Our target is a dehydratase from Nocardia, or possibly one domain of it, and our binder is a nanobody.

The target's sequence is: MAPENPDAGPLVVDGLEGLRGAAGAVLGPTNWVLIDQQRIDGFAEVTGDHQWIHVDVERAKSSPFGSTIAHGYLTLALCNLFLPQLIDVRNVSMGVNYGADRVRFPAPVAAGSRVRGSGEILACTDVPGGVQATIRVTVEIEGSAKPACVVDKLSRWIE

The starting nanobody is: QVQLQESGGGLEQPGGSLRLSCATSGVIDDFIVLGWYRQAPGKQRELVATFLYSVTIKYADFVEGRFTISRDNAKNTVYLQMNGLRPEDTAVYYCHALRYDDDEDPWLFYWGQGTQVTVSS

The site is mostly loops. One stretch of the target runs from Lys61 to Ser67 and includes Pro64 and Phe65. Another, Phe105 to Ala111, is rich in proline and alanine, and beside it lies Ile141 to Lys146. Numbering is sequential along each chain, with no antibody scheme applied.

All the structures and binding effects here are predicted by computer, not measured at the bench. Each design is compared with the best so far, which we call the template.

We begin with H96W, in CDR3, and it ranks level with the template. The binder's His96 rests against the target's Pro64 and hydrogen-bonds to its backbone, whereas tryptophan only grazes it. Elsewhere, the binder's Val33 gains contact with the target's Phe65 while its Phe109 loses it. Such shifts may cancel out, and histidine stays.

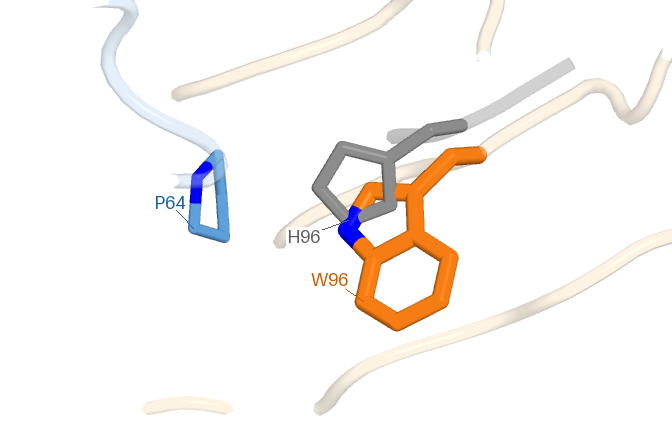
H96W beside the target's Pro64, with the old side chain gray, the new one orange and target residues blue. Here and below, any dashes link polar atoms that lie close in one sampled model; the text goes by what most predictions agree on, which may be fewer bonds.

I32W, in CDR1, ranks far lower. The binder's Ile32 lies against the target's Ala107 and Pro108, and with tryptophan the complex can no longer be modelled reliably. The large ring system probably needs more room than this spot offers.

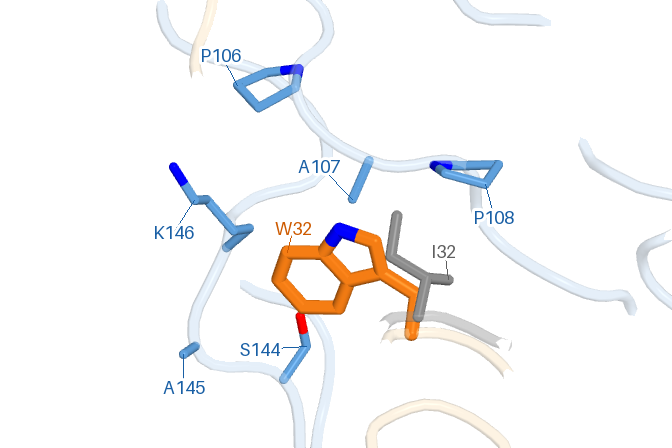
I32W with the target's Pro106 to Pro108 and Ser144 to Lys146.

With E104L, in CDR3, the ranking is essentially unchanged. Neither glutamate nor leucine keeps a lasting hold on the target, so removing the charge seems to matter little here. We keep glutamate.

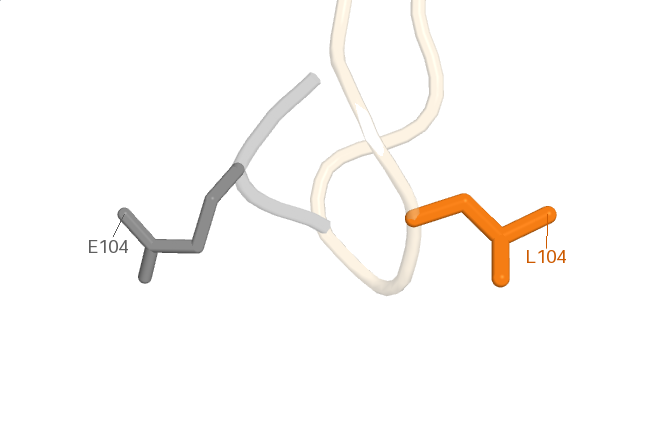
E104L, with the old binder laid onto the new pose and no target residue close enough to draw.

P106K, also in CDR3, is expected to be a stronger binder. The original proline merely brushes the target's Phe105 and Pro106, and lysine makes no persistent contact. The gains come elsewhere: the binder's Asp102 and Asp105 form salt bridges with the target's Lys146 and Arg104, respectively, and its Leu47 makes a backbone hydrogen bond with the target's Lys61. Removing a rigid proline may let the loop settle differently. This becomes the template.

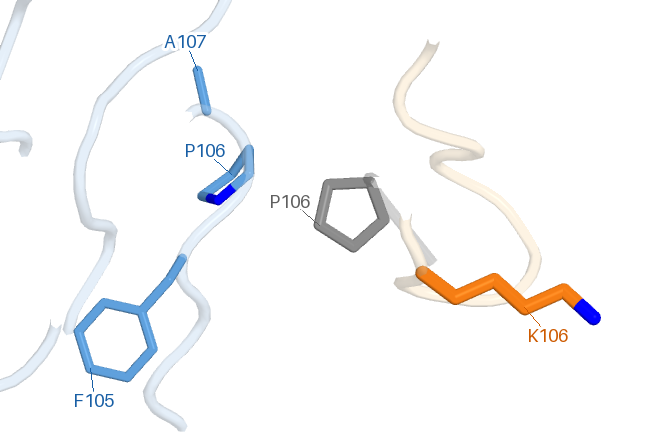
P106K near the target's Phe105, Pro106 and Ala107.

Next comes V33L, in CDR1, which ranks higher. Valine hardly reaches the target's Pro64, while leucine, one carbon longer, sits against the target's Phe65. That extra reach plausibly covers more of the hydrophobic ring, and we carry Leu33 forward.

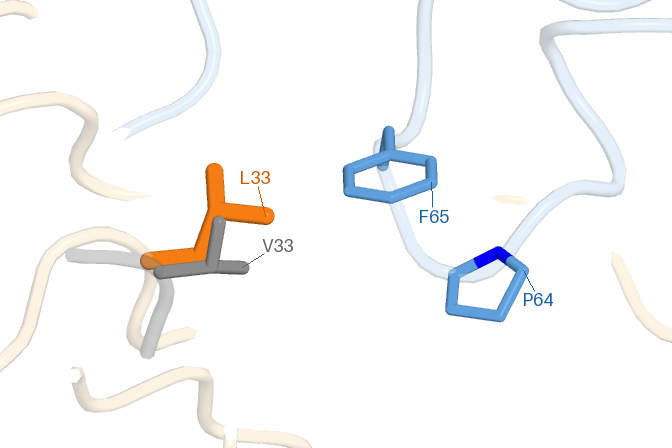
V33L with the target's Pro64 and Phe65.

L98F, in CDR3, ranks neither higher nor lower. Both side chains lie against the target's Phe65 and Pro108, though the binder's Tyr37 loses its packing with the target's Pro64. Either hydrophobic shape appears to serve, and leucine remains.

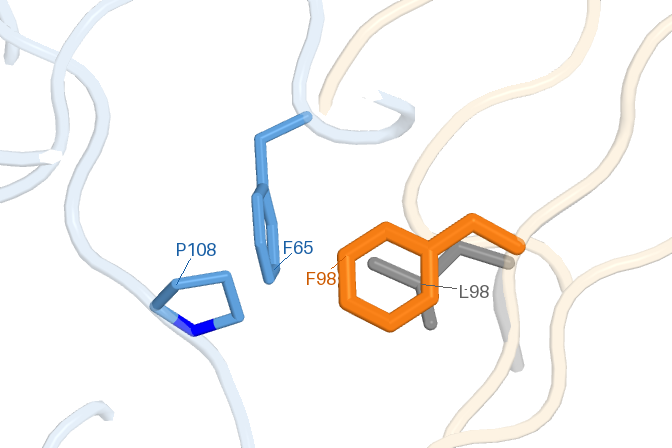
L98F with the target's Phe65 and Pro108.

The pair L33I+Y53K is expected to be a much weaker binder, with no dependable placement on the target. In the template, Leu33 covers the target's Phe65. The binder's Tyr53, in CDR2, hydrogen-bonds to the backbone of the target's Pro108 and Ala110 and leans on Ile141 and Ser144. Isoleucine branches earlier than leucine, and lysine replaces a flat ring with a flexible, charged chain. Either edit could be responsible.

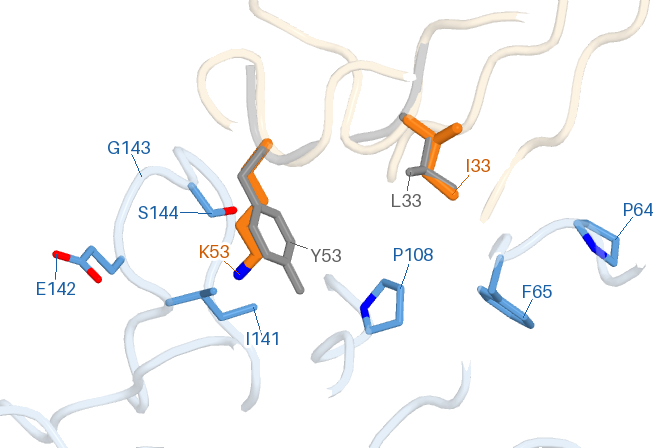
L33I+Y53K laid onto the earlier design's pose, with target residues including Phe65, Pro108, Ile141 and Ser144.

I32F ranks far below the template. Isoleucine touches the target's Ala107 and Pro108, but phenylalanine keeps only Pro108. The binder's Tyr37, Leu98 and Tyr100 also lose packing contacts, which suggests that the ring pushes its neighbors out of place.

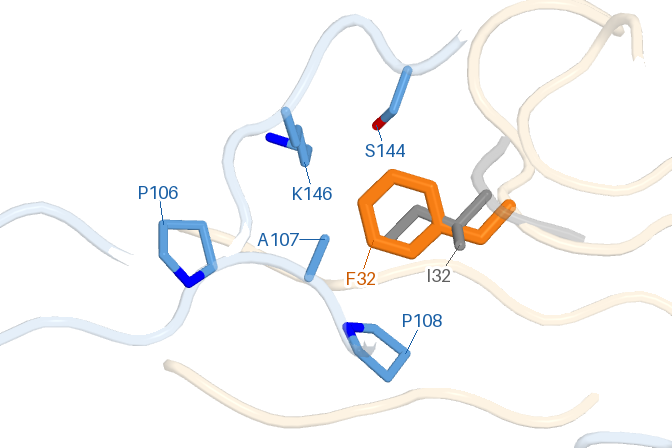
I32F with the target's Pro106 to Pro108, Ser144 and Lys146.

For L98D+D105G, both in CDR3, the prediction is a much weaker binder whose position is uncertain. The first edit puts a charge where leucine met the target's Phe65 and Pro108. The second removes the salt bridge to the target's Arg104. Both look costly, and this design cannot separate them.

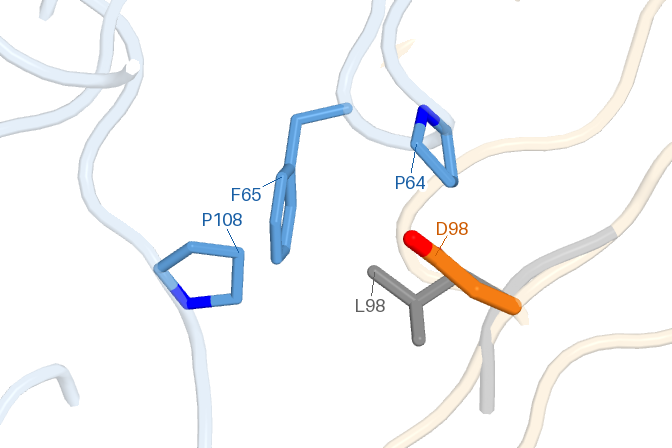
L98D laid onto the earlier design's pose, with the target's Pro64, Phe65 and Pro108.

Y53H ranks lower. Histidine still lies against the target's Ile141 and Ser144, and adds a hydrogen bond to Ser144, but tyrosine's bonds to the backbone of Pro108 and Ala110 are gone. The shorter side chain probably cannot reach that far, so Tyr53 stays.

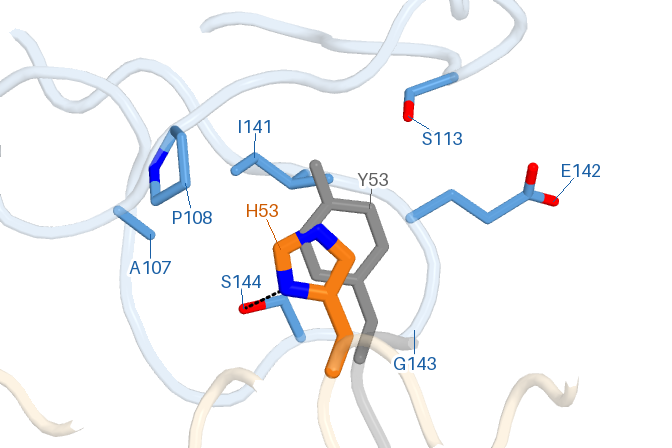
Y53H among target residues including Pro108, Ile141 and Ser144.

Next door in CDR2, L52V is expected to be a weaker binder. Leucine touches the target's Ala110, while valine makes no sustained contact. Even this small hydrophobic patch seems worth reaching.

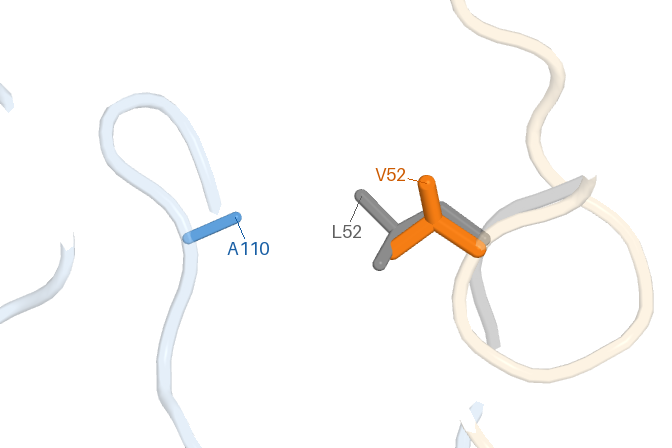
L52V beside the target's Ala110.

V55H+Y100L ranks above the template. In CDR2, Val55 had no regular target contact, and histidine just skims the target's Gly143. In CDR3, Tyr100 touched the target's Pro106, and leucine touches both Pro106 and Lys146, perhaps suiting the lysine's hydrocarbon stem. The salt bridge to Lys146 also passes from the binder's Asp102 to its Glu104. We cannot credit either edit alone, and both enter the template.

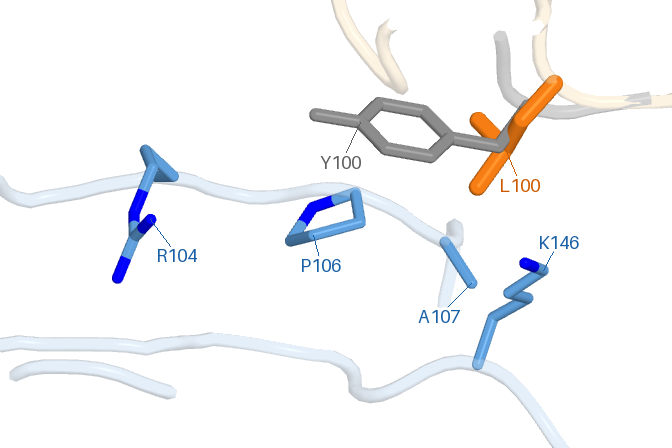
Y100L with the target's Arg104, Pro106, Ala107 and Lys146.

On this new template we try I32F, and it ranks lower. Isoleucine here touches only the target's Ala107, while phenylalanine reaches Pro108 too. Around it, the binder's Tyr53 gains contact with the target's Ser113 but loses its hydrogen bond to Pro108, and the binder's Leu52 leaves the target's Ala110. Again, the ring's bulk seems to disturb nearby contacts.

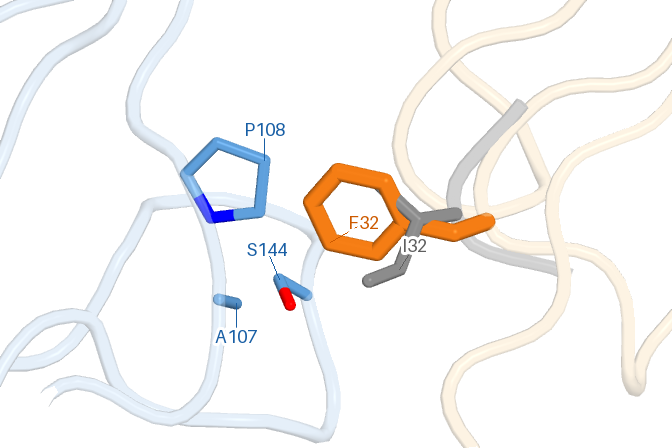
I32F with the target's Ala107, Pro108 and Ser144.

L98Q ranks far lower. Leucine lay against the target's Phe65, and with glutamine no trustworthy complex emerges. Since phenylalanine was tolerated here, the likely problem is a polar amide on a hydrophobic surface.

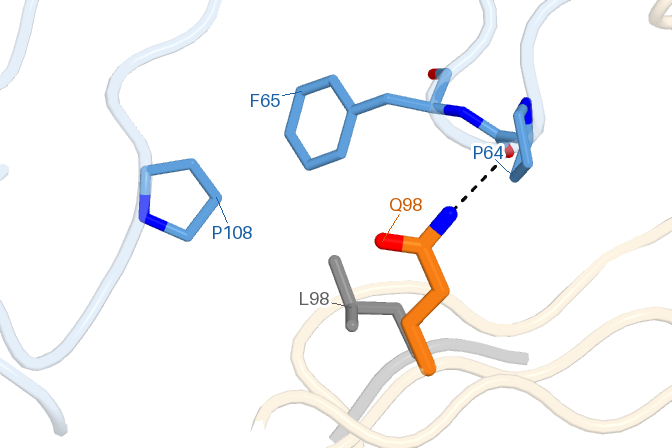
L98Q with the target's Pro64, Phe65 and Pro108.

F109I, in CDR3, gives what is expected to be a weaker binder. Phenylalanine spans the target's Pro64 and Phe65, but isoleucine keeps only Pro64. The binder's Glu104 also loses its salt bridge to the target's Lys146. The broad ring appears better suited to covering both residues, and we retain it.

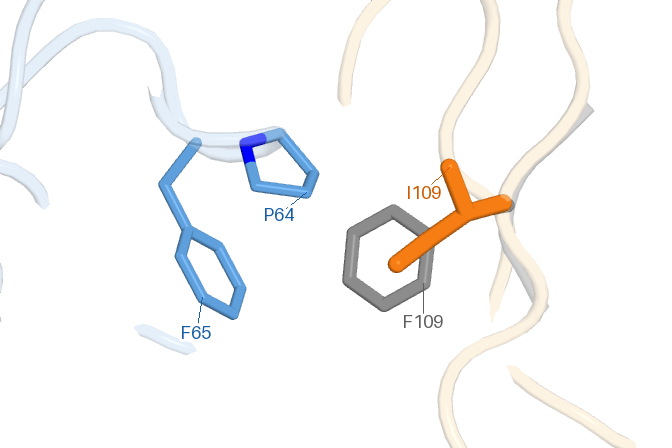
F109I with the target's Pro64 and Phe65.

The best design overall is therefore V33L+V55H+Y100L+P106K. It ranks far higher than the starting nanobody, and its interface is predicted with confidence.

Its sequence is: QVQLQESGGGLEQPGGSLRLSCATSGVIDDFILLGWYRQAPGKQRELVATFLYSHTIKYADFVEGRFTISRDNAKNTVYLQMNGLRPEDTAVYYCHALRLDDDEDKWLFYWGQGTQVTVSS

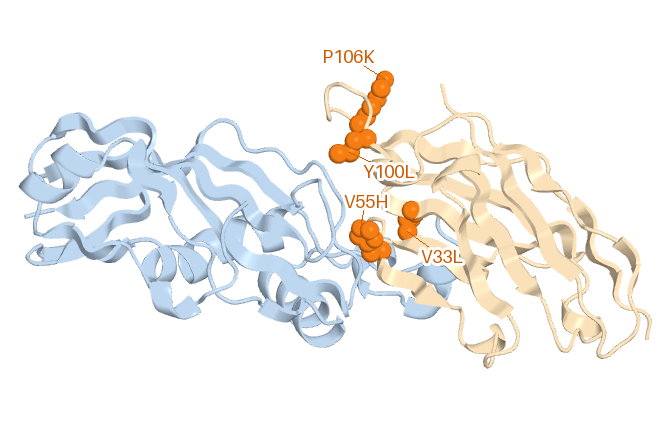
The final complex, with the target pale blue, the binder pale orange and side chains that differ from the start as orange spheres.

So what does this target want? The predictions favor hydrophobic cover for its Pro64 and Phe65: leucine at binder position 33, leucine or phenylalanine at 98, and phenylalanine at 109. The binder's Trp107 bridges the target's Phe65 and Pro108, and its Tyr37 and His96 hydrogen-bond to the backbone around the target's Pro64, although His96 appears replaceable.

Along the target's Ala107 to Ala110, the predictions favor a compact isoleucine at binder position 32, leucine's reach at 52, and tyrosine at 53 for its bonds to the target backbone. Near the target's Lys146, the best design offers Leu100 and an acidic CDR3 side chain, and it favors lysine over proline at binder position 106, probably for the loop's shape. The edits predicted to weaken binding, and so the ones to avoid, are aromatic bulk at 32, polarity at 98, and smaller side chains at 52, 53 and 109.